# Substitutions in a minibinder against a Photobacterium TIGR03899 family protein

Target, a TIGR03899 family protein from Photobacterium (possibly one domain of it): MTNKVESIDKPIENSRALGVLKTFTDSKNKMKSIAEKYAIDGEINNTQERTLKERLQVRLQKKQQQEQSNLEQIIKQAYNQCNDETARDPDPDWLVRFIEMAQQIHTPSMQKLWAKILKQEIIQPGSVSLRTLKILLSMTHREAALFQKSPDSYLLHW

Starting binder: MKISEEELRERVRRDAGAEIALVNRLFEEIKLEEAAAERAAAGDEDDEEAARLSREQALEMSRAFARSFKEAFLEDYREEFESQ

Computed backbone of the complex, before any changes:
């Protein structure tokens, strides 16, 4: 008999550090929080209940669920923006790569942008290159928020 | 089928500029949509100094963003030209 799953469930004695995690003054606590979020804490967590293989499966499952959710949010917004415009077929290679990149977009404002890009491409294929998508993929949430908030950012770049 | 360096850079400037303009237009649509959604929750938010600093940072990022577009187009176009 094993109850290791339930011990994961319980507040860890270190999670009495609910206040410690909220202080954000300890870089080791922050690093541990990141490692636990992605299930990559096996070499720094003394509660080694899972094997490497099990930790890998947890990490991959979390990744896949997040990626699916990102895509579903993007396609939902793109679908809801359509108003019976005449549609065309995007390049199949473009679409495959669009999906691969879009699954990494979890910032709500960027998801709205990627949804609009998808709609634009089915209305007029060739509007947005894969190189543009790669550059947009590199933007952080902070960068996108700063760009979106400044009225001057749309007009000044060349 | 050779193009001069000047013509190459002009094509890059034109094409990267067009895509930047498109992305900017889509961002503006998002801003207008979110502003409409925020009308009912409007508080004047005080902080003009923070708004000015945010605008300066956004401007600098927009310039860096535009350079990245230009450099990416230039790299691709140069490789295509040299593969001939």
């Amino acid at each position: 008999m094993t109850n290791k799953v339930e011990s994961i469930d319980k507040p860890i004695e270190n999670s009495r550090a609910l206040g410690v995690l909220k202080t954000f003054t300890d870089s080791k606590n922050k690093m541990k929080s990141i490692a636990e979020k992605y299930a990559i804490d096996g070499e720094i967590n003394n509660t080694q209940e899972r094997t490497l293989k099990e930790r890998l499966q947890v990490r991959l499952q979390k990744k896949q669920q997040q990626e699916q959710s990102n895509l579903e949010q993007i396609i939902k917004q793109a679908y809801n923006q359509c108003n019976d415009e005449t549609a065309r077929d995007p390049d199949p290679d473009w679409l495959v790569r669009f999906i691969e990149m879009a699954q990494q977009i979890h910032t709500p404002s960027m998801q709205k942008l990627w949804a609009k890009i998808l709609k634009q491409e089915i209305i007029q294929p060739g509007s947005v290159s894969l190189r543009t998508l790669k550059i947009l993929l590199s933007m952080t949430h902070r960068e996108a928020a700063l760009f979106q908030k400044s009225p001057d950012s749309y007009l000044l770049h060349w | 089928m050779k193009i001069s360096e000047e013509e190459l850079r002009e094509r890059v400037r034109r094409d990267a500029g067009a895509e930047i303009a498109l992305v900017n237009r889509l961002f503006e649509e998002i801003k207008l949509e979110e502003a409409a959604a925020e009308r009912a929750a409007a508080g004047d938010e005080d902080d003009e100094e923070a708004a000015r600093l945010s605008r300066e940072q956004a401007l600098e990022m927009s310039r860096a963003f535009a350079r990245s577009f230009k450099e990416a187009f230039l790299e691709d176009y140069r490789e295509e030209f040299e593969s001939q």

The site combined a hydrophobic surface (target L113, I117, I135, L136, M139, F147 and W158) with polar and charged residues (target K112, K116, S129, R131 and T132). The 84-residue binder met it with two helices. Below, residues numbered above 100 belong to the target and all others to the binder. All structures and binding outcomes were computed, and none was measured.

## 1. G17→I + F73→Y

With G17→I + F73→Y, the complex was predicted to be far less stable than the starting one, and the pair was dropped. G17 in helix 1 had grazed target W158, and F73 in helix 2 had rested against R131. Isoleucine may have crowded the space left by glycine, but no reliable pose emerged to show which substitution mattered.

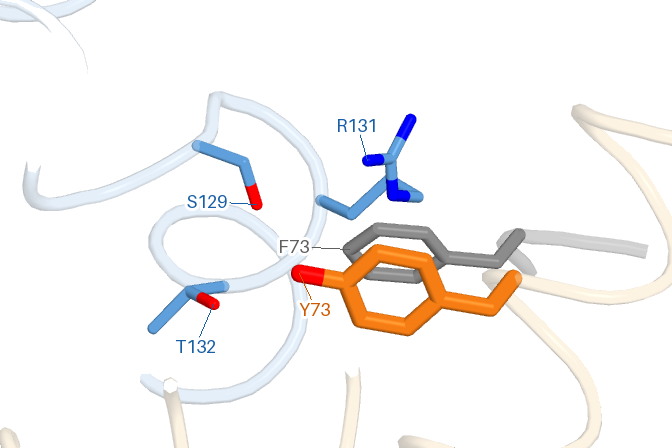
F73→Y near target S129, R131 and T132, with the old side chain gray, the new one orange and target residues blue. Here and below, any dashes link polar atoms that lie close in one sampled model; only those that persist from model to model count as bonds in the text.

## 2. L26→E + K31→S + D76→E

Relative to the starting design, L26→E + K31→S + D76→E gave a roughly equivalent predicted binder, which was not kept. In a shifted pose, E26 retained leucine's contact with target K116 but not with L113 or I117. S31 lost lysine's hydrogen bond to the S150 backbone, while E76 preserved the salt bridge to R131. New packing by binder I20 and V23 may have offset the losses.

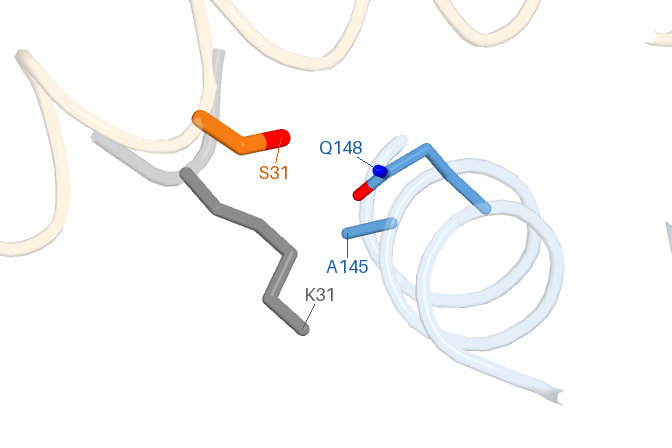
K31→S near target A145 and Q148, with the old binder overlaid on the new pose.

## 3. F69→L + E75→A

F69→L + E75→A conferred improved predicted binding, and both were carried forward. In helix 2, L69 kept phenylalanine's contacts with target T132 and I135 and added R131, while position 75 had no lasting contact in either form. The smaller hydrophobic side chain may have fitted better, although it was not tested alone.

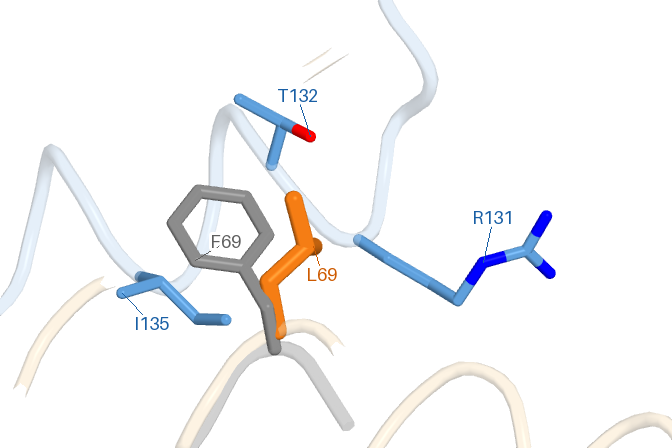
F69→L beside target R131, T132 and I135.

## 4. N24→S + D46→G + F73→M

With N24→S + D46→G + F73→M, the binder was predicted to grip the target better, and this became the best design so far. S24 gave up asparagine's contact with target L155, and loop position 46 remained without a steady partner. M73 lay against R131 as phenylalanine had, its flexibility perhaps suiting arginine's long side chain. The pose moved, and binder E34 gained a hydrogen bond to S109, but no single substitution could be credited.

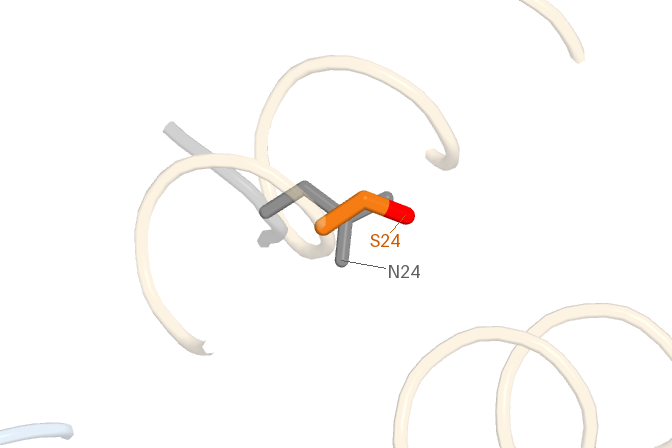
N24→S, with the old binder overlaid on the new pose and no target residue close enough to draw.

## 5. E33→Y + E34→Y + E60→V

Introducing E33→Y + E34→Y + E60→V led to much looser predicted binding, and the design was discarded. In helix 1, E33 had formed a salt bridge with target K116, and E34 a hydrogen bond with S109. Both vanished as the binder moved, leaving Y33 skimming H141 and A145 and Y34 against R142. V60 lost a marginal contact with L146. Uncharged rings probably suited the lysine-rich patch less well than carboxylates.

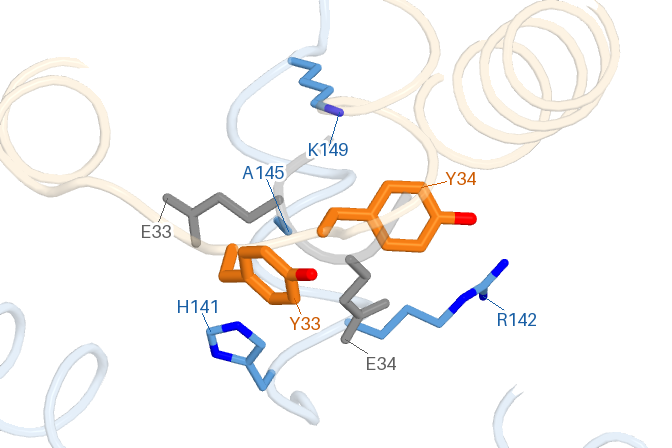
E33→Y + E34→Y near target H141, R142, A145 and K149, with the old binder overlaid on the new pose.

## 6. E19→R + F65→N

The E19→R + F65→N variant's modelled grip was looser than that of the best design so far, which was retained. E19 had hydrogen-bonded to target S129 and T132, whereas R19, a poor acceptor, only leaned on V128 and S129. F65 had covered T132, I135, L136 and M139, but the small, polar N65 hardly reached M139. Either loss could explain the result.

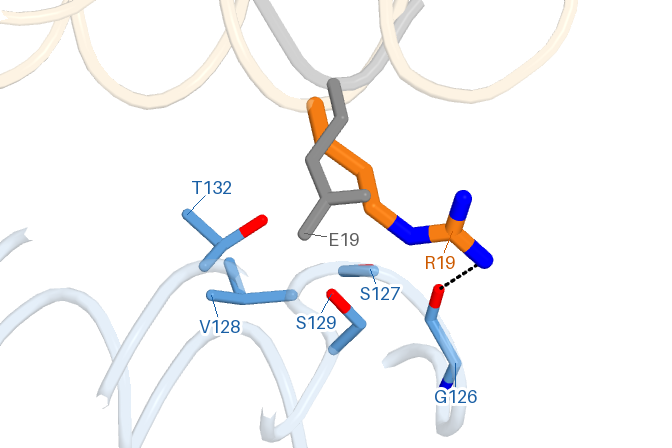
E19→R beside target V128, S129 and T132.

## 7. I30→Q + M73→D

With I30→Q + M73→D, the complex was predicted to be less stable, so neither was kept. Q30 traded isoleucine's packing against target L113 for hydrogen bonds to S109 and the L113 backbone. D73 formed a salt bridge with R131 and touched I135. These new bonds may not have repaid the cost of removing water from polar groups at formerly hydrophobic positions.

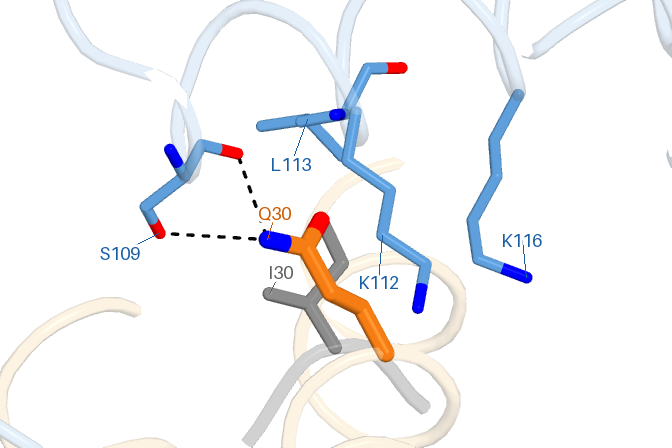
I30→Q among target S109, K112, L113 and K116.

## 8. E19→S + Q57→L + F65→W

Relative to the best design so far, E19→S + Q57→L + F65→W gave a comparable predicted binder and was not adopted. S19 still bonded to target T132 and the S129 backbone, while L57 lost glutamine's hydrogen bond to the L146 backbone. In a shifted pose, W65 lay against L113, L136 and M139, apparently preserving the hydrophobic role of phenylalanine.

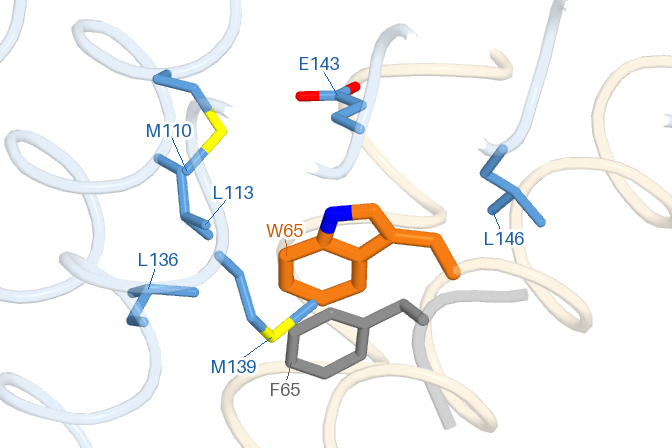
F65→W near target L113, L136 and M139, with the old binder overlaid on the new pose.

## 9. E34→N + F65→W

E34→N + F65→W conferred greatly diminished predicted binding and was set aside. The neutral N34 bonded to target K112 instead of S109, and W65 left phenylalanine's partners for F147. Since design 8 had tolerated tryptophan, the loss of E34 was a plausible cause, although the different placement of the ring may also have contributed.

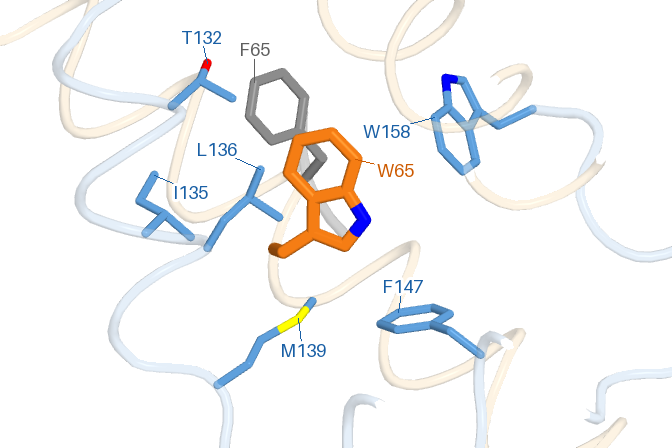
F65→W near target L136, M139 and F147.

## 10. E19→N + E48→P + F81→I

With E19→N + E48→P + F81→I, the binder was predicted to grip the target far worse, and the set was dropped. N19 kept hydrogen bonds to target T132 and the S129 backbone, and positions 48 and 81 had no steady contacts before or after. Proline may have distorted helix 2, consistent with the altered pose and the contacts lost by binder Q57 and M61.

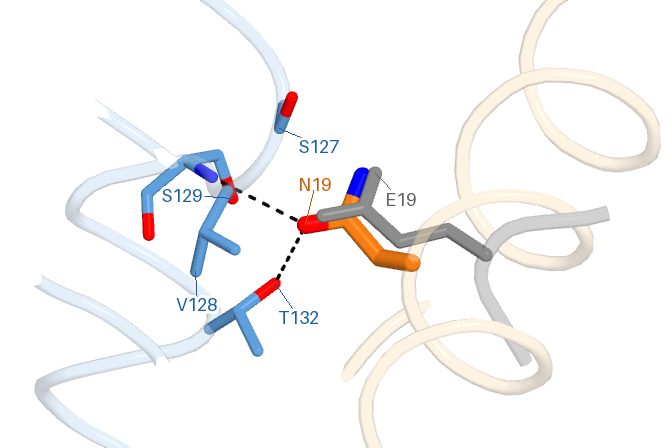
E19→N beside target S129 and T132, with the old binder overlaid on the new pose.

## 11. E19→N + Q57→R + A64→G

Introducing E19→N + Q57→R + A64→G left predicted binding about steady, and the best design so far stood. N19 again bonded to target S129 and T132, suggesting that it alone had not caused the decline in design 10. R57 lost the bond to the L146 backbone, which seemed dispensable, as in design 8. G64 brushed M139, where alanine had also brushed E143.

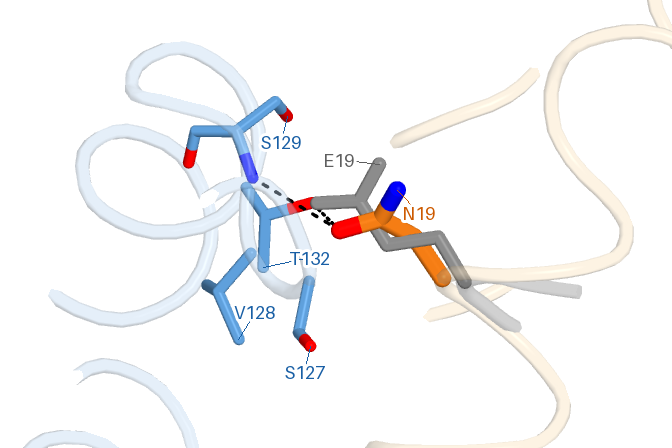
E19→N beside target V128, S129 and T132.

## 12. R25→S + D76→E

The R25→S + D76→E variant's modelled grip was about the same as before, and it was not kept. S25 lost only a glancing contact with target Q120. The longer E76 maintained aspartate's salt bridge with R131, so the interface chemistry changed little.

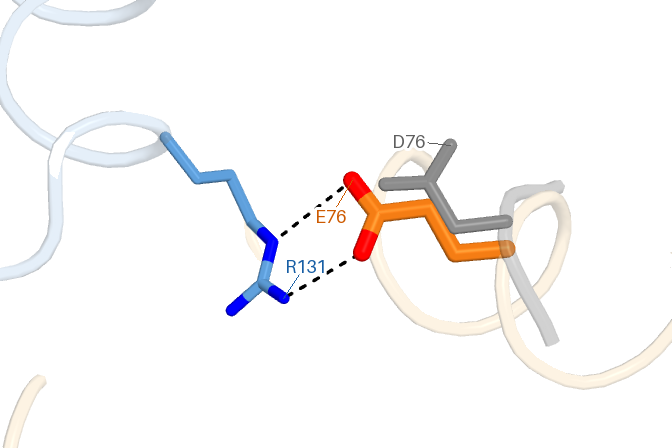
D76→E beside target R131.

## 13. I30→V + M61→R + A72→N

With I30→V + M61→R + A72→N, the complex was predicted to be far less stable, and the design was discarded. V30 kept isoleucine's partners and added target S109, while N72 touched R131 as alanine had. In helix 2, R61 exchanged methionine's packing against L146 and F147 for a salt bridge with E143. A charge at this hydrophobic patch was a plausible liability, though it was not isolated.

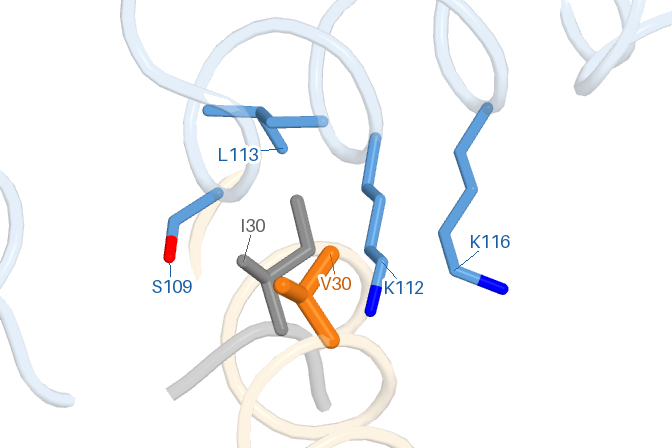
I30→V among target S109, K112, L113 and K116, with the old binder overlaid on the new pose.

## 14. I30→V + K31→M + D76→S

Relative to the best design so far, I30→V + K31→M + D76→S gave a better predicted binder, and all three were carried forward. V30 had the same partners as in design 13, pointing to the other substitutions there as the likelier problem. M31 lost lysine's bond to the target L146 backbone and only grazed S109, while S76 gave up the R131 salt bridge. The gain may have come from the shifted pose, which settled binder V23 against L113, V128 and L136.

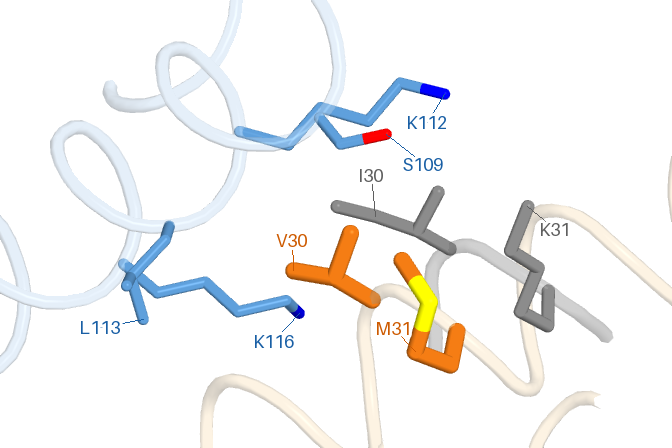
I30→V + K31→M near target S109, K112, L113 and K116, with the old binder overlaid on the new pose.

## 15. R9→M + E19→N + Y77→H

R9→M + E19→N + Y77→H conferred no clear change in predicted binding and was not adopted. M9 lost a faint contact with target W158, and N19 again bonded to S129 and T132. H77 kept tyrosine's packing against R131 and added a hydrogen bond, perhaps offset by binder M73 losing contact with that residue.

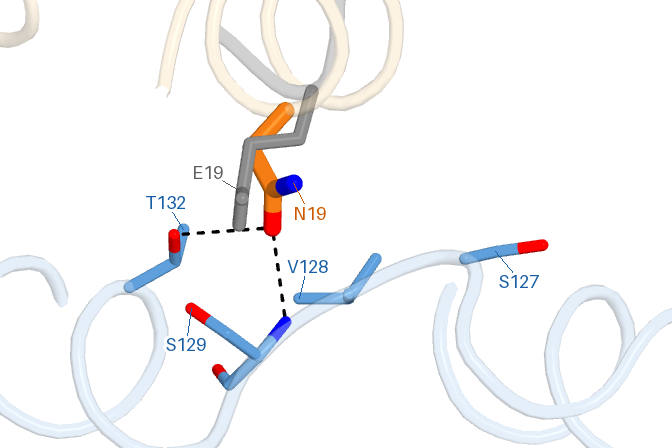
E19→N near target S127, V128, S129 and T132.

## Final design and preferences of the target

Design 14 was the best overall, with a confidently modelled interface and far better predicted binding than the start. It carried N24→S + I30→V + K31→M + D46→G + F69→L + F73→M + E75→A + D76→S.

Final binder: MKISEEELRERVRRDAGAEIALVSRLFEEVMLEEAAAERAAAGDEGDEEAARLSREQALEMSRAFARSLKEAMLASYREEFESQ

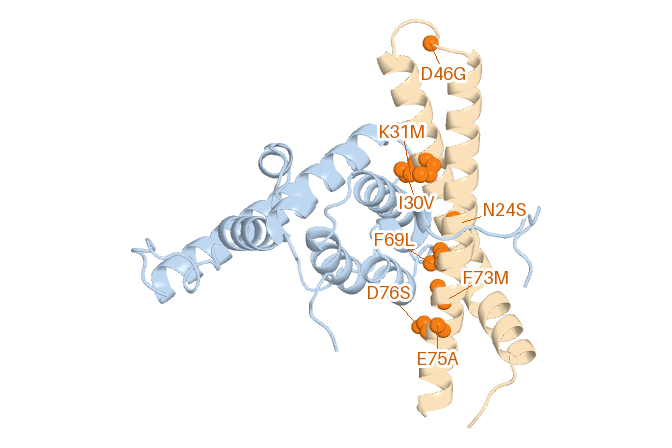
The final complex, with the target pale blue, the binder pale orange and side chains that differ from the start as orange spheres.

The predictions favored a hydrophobic center, with binder V23, F27, V30, F65 and L69 covering target L113, V128, L136 and M139, and M73 lying across R131, T132 and I135. Binder V12, R13, I20 and K70 packed against W158. At the edges, the favored design set glutamates 29, 33 and 34 against target K112 and K116, and a hydrogen-bond acceptor at position 19 against S129 and T132, where glutamate, asparagine or serine could serve. Target R131 paired with binder E80, and an acid at position 76 was unnecessary.

Because substitutions came in groups, the cautions remained inferences. The predictions disfavored designs with polar or charged residues at binder positions 30, 61, 65 or 73, loss of glutamate at 34, arginine at 19, added bulk at 17 or proline within helix 2. A new salt bridge or hydrogen bond did not reliably make up for lost hydrophobic packing.